# Reading a helical binder against a RelE/ParE-family toxin

The target is a RelE/ParE-family toxin from Parasutterella, the toxic half of a bacterial toxin–antitoxin pair.

Target sequence: MDKVKTSLIEAEKGSQLFEIEFANQKALDELVMLPTAIRAKCFYLLERMKVDGPNLGEPFTKKIAGTGSLFEIRAKALEGIGRCIYCVCVQKRIVILHSFVKKTQKTPAKNLEIALKRYKEFINDNY

The starting binder is a 64-residue minibinder, two helices joined by a short loop.

Starting binder sequence: SKEEKRKRIKEHKQKIEDLRVKVKQERERFKPSEEEQLKYLKKLYELAEKFYNKKIKELEEELQ

Predicted complex (target, then binder):
């Protein structure tokens, strides 16, 4: 984080900035429909990933154990805590898979199942 | 079918218009201290419009 300005210069010189995509229309609609402060915080963190790389680290992001490829944004804001599950794909692509408001401290297994299904569908459609 | 693809194009265009309305409504509602949130919301909505425009383009090419 202390190298954000330098990282922008290095990203342009040594590699392209990361780009943000949605896996499908449902993933897009979910993020847009989050409560206002939560979705703003989610997208702030995504924009930071374009410069700082896709794994900002706790408390902002974490790798989801047992998945191999999935990460989760933790967006704490006035309305509560939002979660945004994403993957990092080749060619510096951050692909948003599934967004929701956390109602408990743990991510329910159903939300992980949705994200994994969309991940597999996205990979099959694009690779 | 061509008619189903044209229907989906209309639906995506409606989504784009809804996003633009949302920007107007949110700008009118934000207090000055919330301008940073509005900045990132506008960036999100721009990315969403790009998504729907891409889907529209793909469907239009399939109709040719």
């Amino acid at each position: 984080m202390d190298k954000v300005k330098t990282s922008l210069i290095e990203a342009e010189k040594g590699s392209q900035l990361f780009e943000i995509e949605f896996a499908n229309q449902k993933a897009l609609d979910e993020l847009v429909m989050l409560p206002t402060a939560i979705r703003a915080k989610c997208f702030y963190l995504l924009e930071r990933m374009k410069v700082d790389g896709p794994n900002l680290g706790e408390p902002f992001t974490k790798k989801i154990a047992g998945t191999g490829s999935l990460f989760e944004i933790r967006a704490k804001a006035l309305e509560g805590i939002g979660r945004c599950i994403y993957c990092v794909c080749v060619q510096k692509r951050i692909v948003i898979l599934h967004s929701f408001v956390k109602k408990t401290q743990k991510t329910p297994a159903k939300n992980l199942e949705i994200a994994l299904k969309r991940y597999k569908e996205f990979i099959n459609d694009n690779y | 079918s061509k008619e189903e693809k044209r229907k989906r194009i209309k639906e995506h265009k409606q989504k784009i218009e809804d996003l633009r309305v949302k920007v107007k409504q949110e700008r009118e509602r934000f207090k000055p201290s919330e301008e940073e949130q509005l900045k990132y919301l506008k960036k999100l909505y721009e990315l969403a419009e790009k998504f729907y425009n891409k889907k529209i383009k793909e469907l239009e090419e399939e109709l040719q």

How does it sit? Helix 2 does most of the work. Its Leu44 lies against the target's Leu31, Val32, Arg39 and Phe43, Leu47 against Ile20, Phe22 and Phe43, and Phe51 against Phe22, Asn24, Gln25 and Leu28. Around this greasy stripe, Gln37, Tyr40, Leu41 and Lys43 cover the target's second helix, while Ala48, Tyr45 and Tyr52 fill in between. Helix 1 adds charge: Lys15 pairs with the target's Asp29, and Glu26 with its Arg39. In the loop, Phe30 rests on the target's Thr36.

Every structure and outcome here is computed, not measured, and any of them could be mistaken. Whether any of these designs truly binds is unknown. Each mutant is compared with the current lead; one predicted to be better takes over as lead, and otherwise the lead stays.

## 1. K43Y

Quick sanity check on K43Y, in helix 2: gain, loss, or wash? A loss, the model predicts. In the lead, binder Lys43 lies along the target's Phe43 and Glu47. With tyrosine there, the model settles on no trustworthy pose, so the new contacts can't be read. Perhaps the bulky ring is hard to fit at this spot.

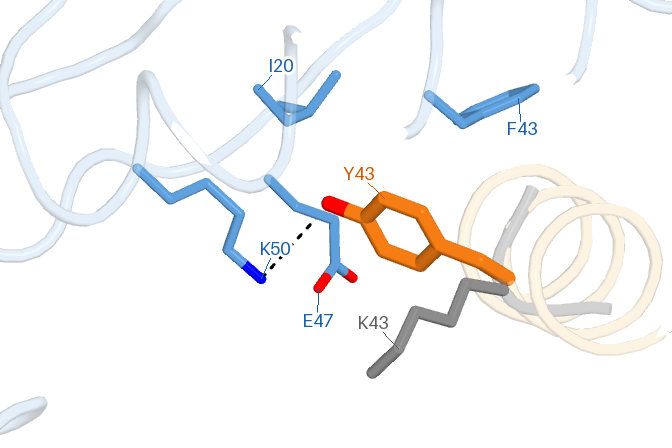
Close-up of K43Y near the target's Phe43 and Glu47, with the old side chain gray, the new one orange and the target's residues blue. Throughout, dashed lines are the polar contacts of just the one model drawn; the description keeps to bonds found in a majority of the models.

## 2. L19I/Y40H/L44Y

Does the L19I/Y40H/L44Y mutant lose or gain affinity relative to the current lead? It is predicted to lose a great deal. Leu19, on helix 1, only grazes the target's Val32. Tyr40 covers Tyr44 and Glu47, and Leu44 sits among Leu31, Val32, Arg39 and Phe43. No dependable pose emerges for the mutant. A tyrosine is much larger than the leucine it replaces at 44, which may be part of the trouble, but the three mutations aren't separated.

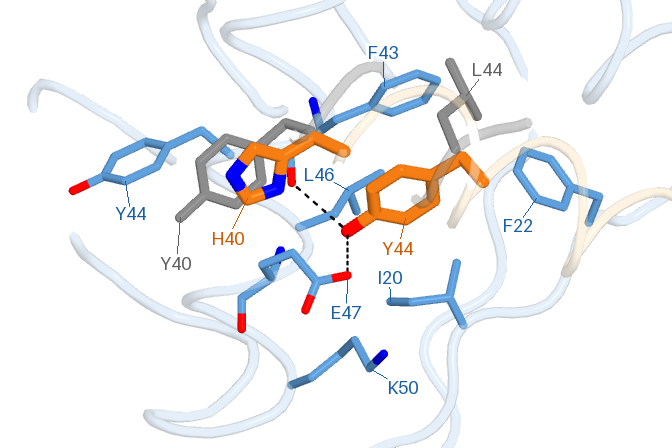
Close-up of L44Y and Y40H, with the target's Phe22, Phe43, Tyr44 and Glu47 among the residues drawn.

## 3. K22W/F51K

How does K22W/F51K affect this binder compared with the current lead? It probably underperforms it by a wide margin. Lys22, on helix 1, touches the target's Val32 but has a like charge, Arg39, close by. Phe51, far along helix 2, packs against Phe22, Asn24, Gln25 and Leu28. The mutant's pose is too uncertain to interpret. Lysine gives up phenylalanine's greasy ring, a likely cost beside Phe22 and Leu28, though K22W could share the blame.

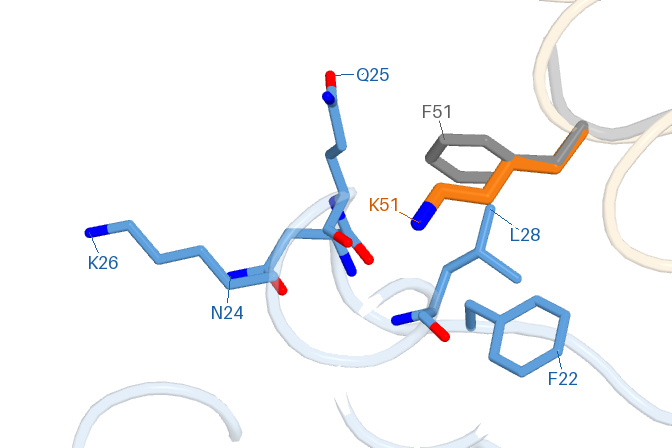
Close-up of F51K, the mutant laid onto the earlier design's pose, with the target's Phe22, Asn24, Gln25 and Leu28 among the residues drawn.

## 4. L41I

If L41I were the only difference from the current lead, would binding remain the same? No, it would increase, and the predicted gain is large. Leu41, in helix 2, touches the target's Arg39 and Ala40; Ile41 keeps only Ala40. Nearby, binder Tyr40 now reaches Ala40 and Tyr45 reaches Val32, while Lys15 loses its salt bridge with Asp29. Leucine and isoleucine are equally greasy and equal in size, so the contacts don't explain so big a step. L41I is carried forward in the new lead.

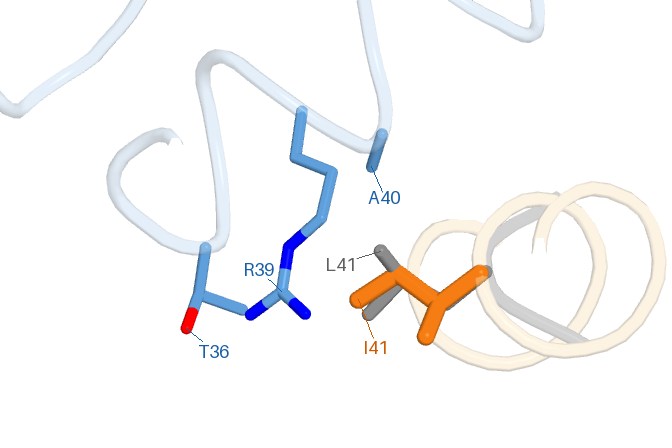
Close-up of L41I beside the target's Thr36, Arg39 and Ala40.

## 5. F30M/F51W

What's the effect of F30M/F51W on binding to the target? Positive, by prediction, and plainly so. In the loop, Phe30 rests on the target's Thr36, and Met30 only brushes it. On helix 2, Trp51 packs on the same residues as Phe51 did: Phe22, Asn24, Gln25 and Leu28. Tryptophan's larger aromatic surface may suit that patch, but the two mutations arrive together, so neither can claim the credit. Both join the lead.

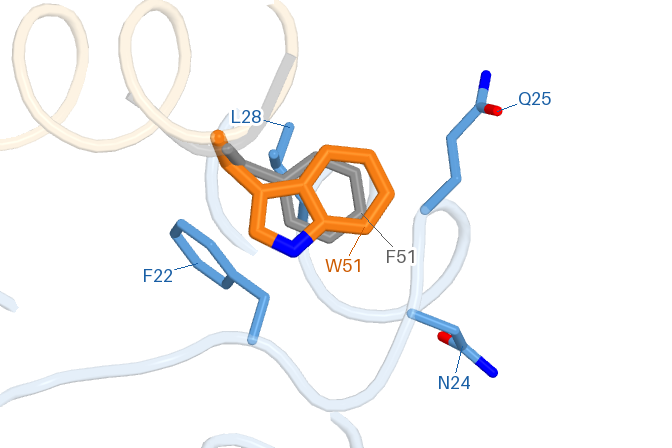
Close-up of F51W with the target's Phe22, Asn24, Gln25 and Leu28.

## 6. E34Q

Quick sanity check on E34Q, in the loop: gain, loss, or wash? A wash, as far as the model can tell. Neither Glu34 nor Gln34 holds a steady contact with the target. Removing a negative charge where nothing on the target is close probably changes little.

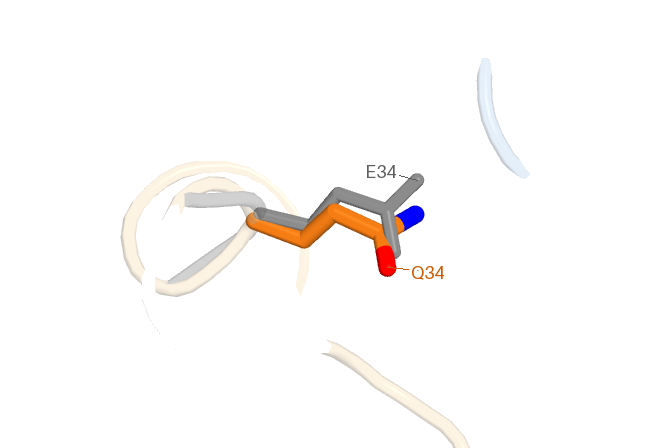
Close-up of E34Q, with no target residue close enough to be drawn.

## 7. V23L/E34Q/K42E

Here E34Q returns with company. Does the V23L/E34Q/K42E mutant lose or gain affinity relative to the current lead? It is predicted to gain, plainly. Yet positions 23, on helix 1, and 42, on helix 2, have no steady target contact before or after, and Gln34 merely grazes Thr36. Tyr45 even loses its packing on Val32 and its hydrogen bond to Arg39, and Tyr52 its hydrogen bond to Asp29.

The contacts, then, don't account for the gain. E34Q alone looked neutral, but V23L and K42E haven't been tried apart. All three mutations enter the lead.

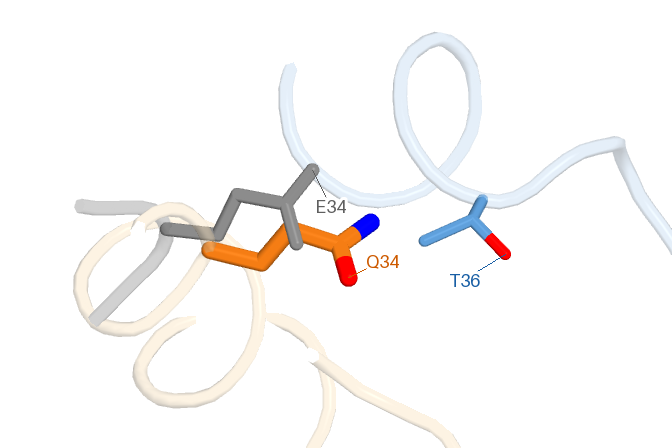
Close-up of E34Q near the target's Thr36.

## 8. Y45F

How does Y45F, in helix 2, affect this binder compared with the current lead? It probably matches it. Tyr45 now has only light contact with the target's Val32 and Arg39, and Phe45 packs on Val32. On helix 1, Leu19 also gains Val32 and Lys22 gains Met33. Phenylalanine is tyrosine without the hydroxyl, and that group seems to matter little here.

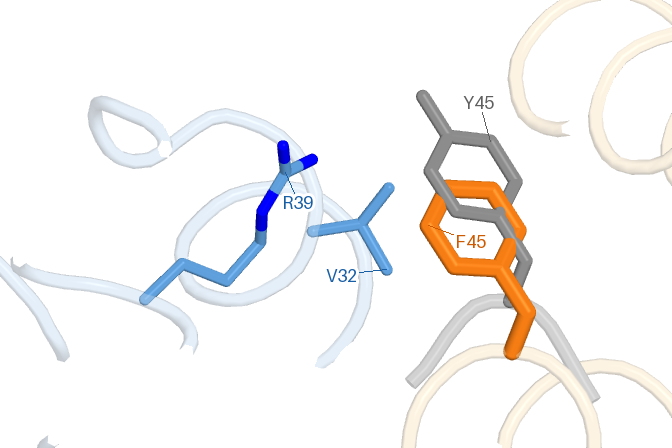
Close-up of Y45F with the target's Val32 and Arg39.

## 9. K15L/L47E/K50E

If K15L/L47E/K50E were the only difference from the current lead, would binding remain the same? No, it would decrease, and the predicted drop is large. Lys15 just grazes the target's Gln25, and Lys50 has no steady contact. Leu47, however, is buried against Ile20, Phe22 and Phe43. The mutant yields no pose worth trusting. A charged glutamate among those greasy residues is a likely culprit, though the other mutations can't be cleared.

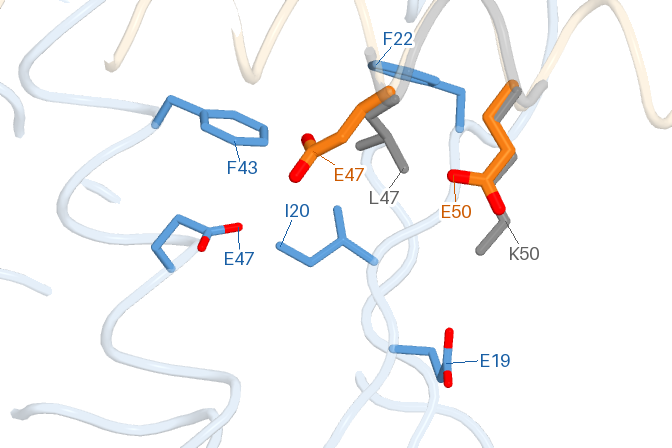
Close-up of L47E and K50E, the mutant laid onto the earlier design's pose, with the target's Ile20, Phe22, Phe43 and Glu47 among the residues drawn.

## 10. I41P/Y45L/Y52E

What's the effect of I41P/Y45L/Y52E on binding to the target? Negative, and strongly so, according to the prediction. Pro41 trades Arg39 for Thr36 while keeping Ala40. Leu45 packs on Val32. Glu52 keeps a hydrogen bond to Gln25 but loses Tyr52's packing on Gln25 and Leu28, and sits near the like-charged Asp29.

Lys15 regains its salt bridge with Asp29 and touches Gln25, and Leu19 reaches Val32. Against that, Gln37 lets go of Ala37 and Ala40, and Tyr40 of Glu47. Proline tends to disrupt helices, a plausible reason for the drop, but the trio isn't split.

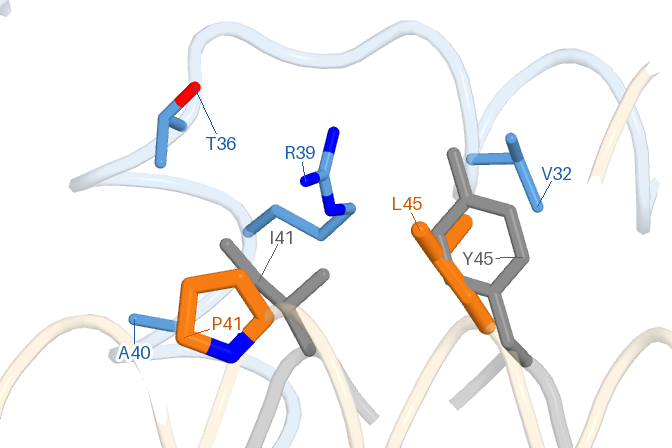
Close-up of I41P and Y45L with the target's Val32, Thr36, Arg39 and Ala40.

## 11. K22L/L44F/W51K

Quick sanity check on K22L/L44F/W51K: gain, loss, or wash? A loss, and a large one in the prediction. The whole pose shifts. Leu22 now packs on Arg39. Phe44 keeps Leu31 and Phe43, gives up Val32 and Arg39, and picks up Ile20, Phe22, Leu46 and Glu47.

Trp51 had packed on Phe22, Asn24, Gln25 and Leu28, with its side chain hydrogen-bonded to the backbone of Phe22. Lys51 keeps only Phe22, plus a hydrogen bond to the backbone of Ile20. Elsewhere, His12 gains Gln25 and Leu19 gains Val32; Gln37 swaps Ala37 and Ala40 for Tyr44, and Tyr40 loses Ala40. Losing the large aromatic at 51 may well hurt, but three mutations share the result.

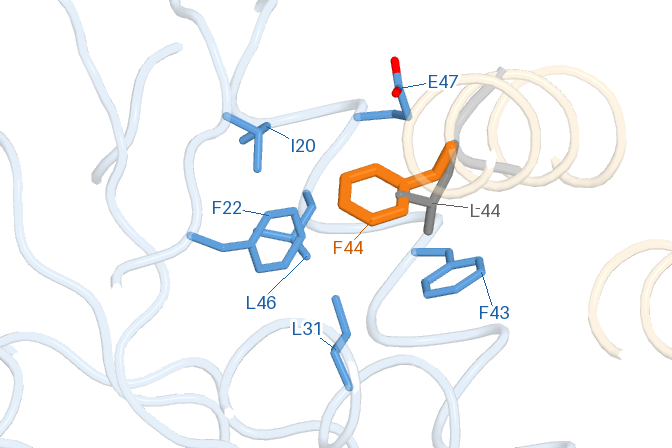
Close-up of L44F, the old binder laid onto the new pose, with the target's Ile20, Phe22, Leu31, Phe43, Leu46 and Glu47.

## 12. Y40L/L47D

Does the Y40L/L47D mutant lose or gain affinity relative to the current lead? It is predicted to lose heavily. Tyr40 spans the target's Ala40, Phe43, Tyr44 and Glu47, while Leu47 rests on Ile20, Phe22 and Phe43. The model offers no reliable pose with both changed. Aspartate's charge probably sits badly in Leu47's greasy surroundings; what Y40L contributes is unclear.

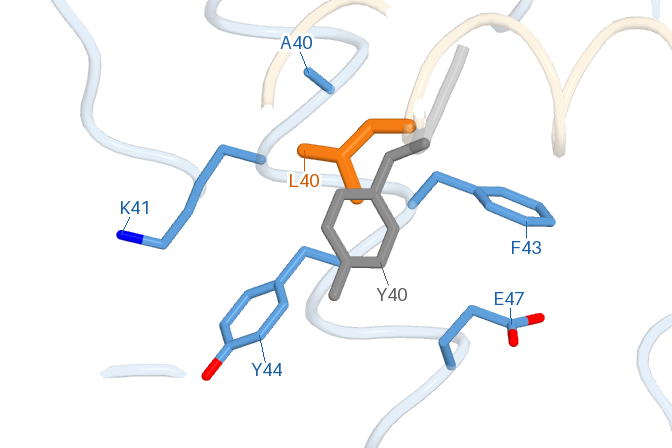
Close-up of Y40L, the mutant laid onto the earlier design's pose, with the target's Ala40, Phe43, Tyr44 and Glu47 among the residues drawn.

## 13. K43E/Y52N

How does K43E/Y52N affect this binder compared with the current lead? It probably matches it. That may surprise you: Glu43 still packs on the target's Phe43 but now faces a like charge in Glu47, and Asn52 merely grazes Gln25 and Leu28, without Tyr52's hydrogen bond to Gln25. Meanwhile Lys15 gains Gln25 and a salt bridge with Asp29, and Tyr45 gains Val32. Perhaps the gains offset the losses.

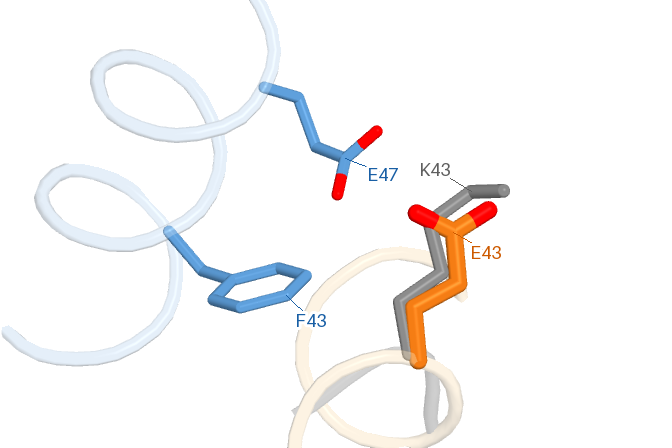
Close-up of K43E with the target's Phe43 and Glu47.

## 14. K22V

If K22V, on helix 1, were the only difference from the current lead, would binding remain the same? Yes, the model expects about the same. Lys22 sits near the like-charged Arg39, and Val22 has no steady contact, though Tyr45 now packs on Val32. Removing that nearby positive charge brings no visible benefit, so the repulsion is probably mild.

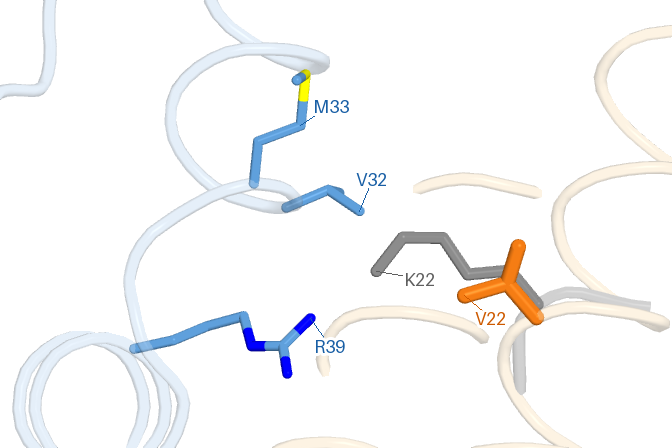
Close-up of K22V near the target's Val32, Met33 and Arg39.

## 15. E26Q/Y40K

What's the effect of E26Q/Y40K on binding to the target? Negative, with a large predicted drop. Glu26, on helix 1, forms a salt bridge with the target's Arg39, and Tyr40 covers Ala40, Phe43, Tyr44 and Glu47. The mutant's pose can't be trusted. Glutamine is neutral and can't replace the salt bridge, which may be costly, but Y40K is tangled up in the same result.

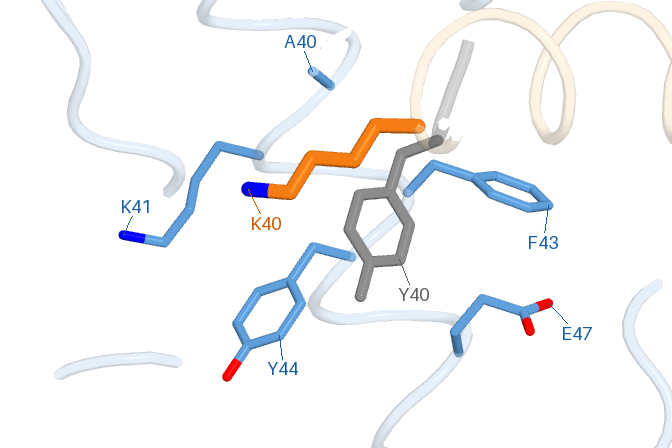
Close-up of Y40K, the mutant laid onto the earlier design's pose, with the target's Ala40, Phe43, Tyr44 and Glu47 among the residues drawn.

## 16. Y40I

Now position 40 by itself. Quick sanity check on Y40I: gain, loss, or wash? A wash, by prediction. Ile40 keeps the target's Ala40, Phe43 and Tyr44 and gives up Glu47, which Lys43 also releases. A greasy side chain without a ring seems to be enough here.

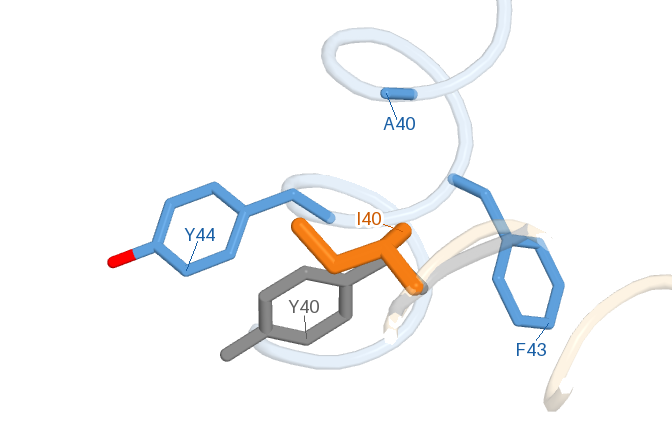
Close-up of Y40I, the old binder laid onto the new pose, with the target's Ala40, Phe43 and Tyr44.

## 17. Y40R/L44F

Does the Y40R/L44F mutant lose or gain affinity relative to the current lead? It is predicted to lose, plainly. Arg40 holds only Tyr44, whereas Phe44 touches the same residues as Leu44. Lys15 gains a salt bridge with Asp29, Leu19 gains Val32, and Glu26 gains a hydrogen bond to Thr36. But Lys43 loses Glu47, Leu47 loses Phe43, and Trp51 loses its hydrogen bond to the backbone of Phe22. Swapping Tyr40's broad packing for a charged arginine may cost something, with L44F's share unknown.

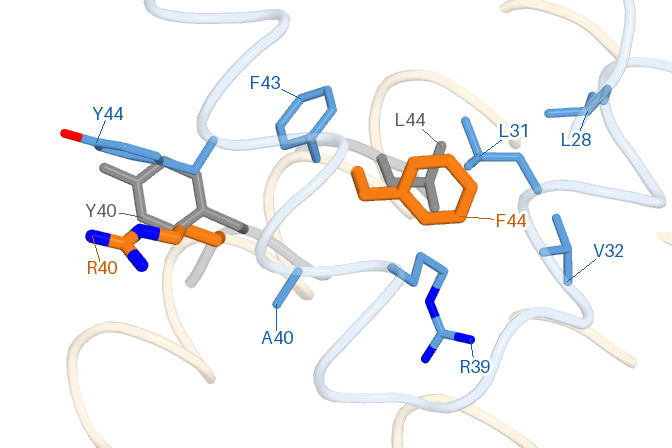
Close-up of L44F and Y40R, with the target's Leu31, Val32, Arg39, Phe43 and Tyr44 among the residues drawn.

## 18. M30T/L44D

How does M30T/L44D affect this binder compared with the current lead? It probably underperforms it by far. Met30 only skims the target's Thr36, but Leu44 is packed among Leu31, Val32, Arg39 and Phe43. No pose holds up for the mutant. A charged aspartate probably fares poorly among those greasy neighbors, even with Arg39 nearby, though M30T came along too.

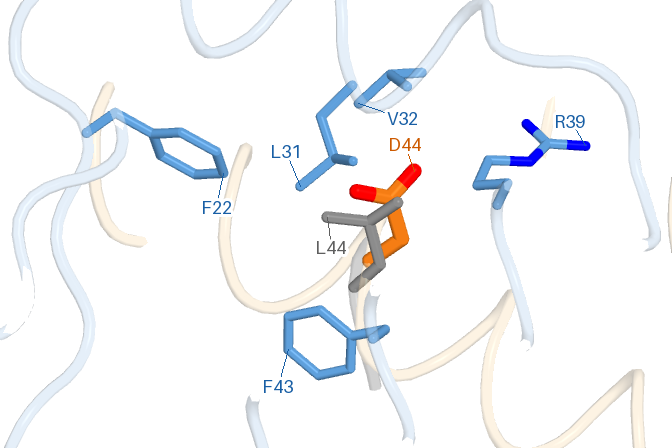
Close-up of L44D, the mutant laid onto the earlier design's pose, with the target's Phe22, Leu31, Val32, Arg39 and Phe43.

## 19. E35I/Q37E

If E35I/Q37E, both in helix 2, were the only difference from the current lead, would binding remain the same? Yes, about the same, by prediction. Position 35 has no steady contact before or after, and Glu37 packs on the target's Ala37 and Ala40 just as Gln37 did. The added charge at 37 seems tolerable, with those contacts intact.

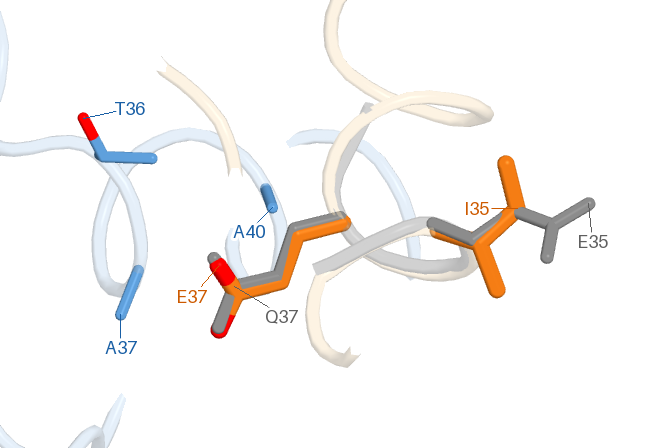
Close-up of Q37E and E35I with the target's Thr36, Ala37 and Ala40.

## Where the lead ends up

The overall best is the lead set by V23L/E34Q/K42E, which also carries L41I and F30M/F51W. It is predicted to bind far better than the starting design.

Final binder sequence: SKEEKRKRIKEHKQKIEDLRVKLKQERERMKPSQEEQLKYIEKLYELAEKWYNKKIKELEEELQ

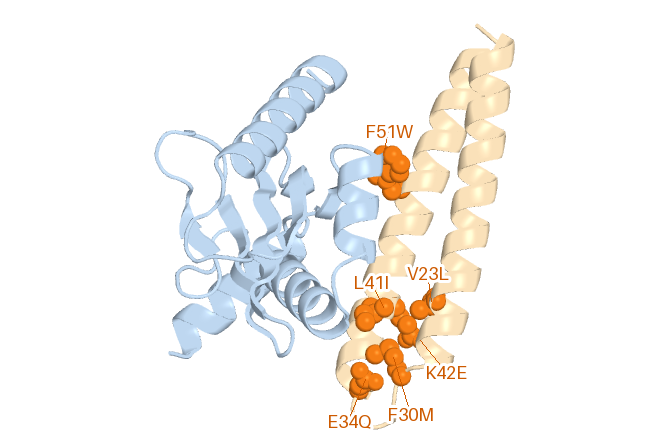
The whole final complex, target pale blue and binder pale orange, with the side chains that differ from the start as orange spheres.

## What this target wants from a binder

The predictions favor a greasy stripe along helix 2. At 44 and 47, leucine is the safe choice: every replacement tried at either position came in a losing mutant. These were tyrosine, phenylalanine and aspartate at 44, and glutamate and aspartate at 47, always alongside other mutations. At 51, a large aromatic is favored against Phe22 and Leu28; lysine appeared only in heavy losses, again never alone.

Position 41 favors isoleucine over leucine, the clearest single gain, and proline there is best avoided. Position 40 accepts tyrosine or isoleucine; histidine, leucine, lysine and arginine appeared only in losing combinations, so their own effects stay open. At 43, keep lysine and avoid tyrosine, which lost on its own; glutamate was tolerated together with Y52N.

On helix 1, keeping Glu26 opposite the target's Arg39 looks prudent, though its one replacement was tested together with Y40K. The model is relaxed about Y45F, K22V and Q37E, the last tested with E35I. And remember V23L/E34Q/K42E: a predicted gain can come from positions that scarcely touch the target, for reasons the contacts don't show.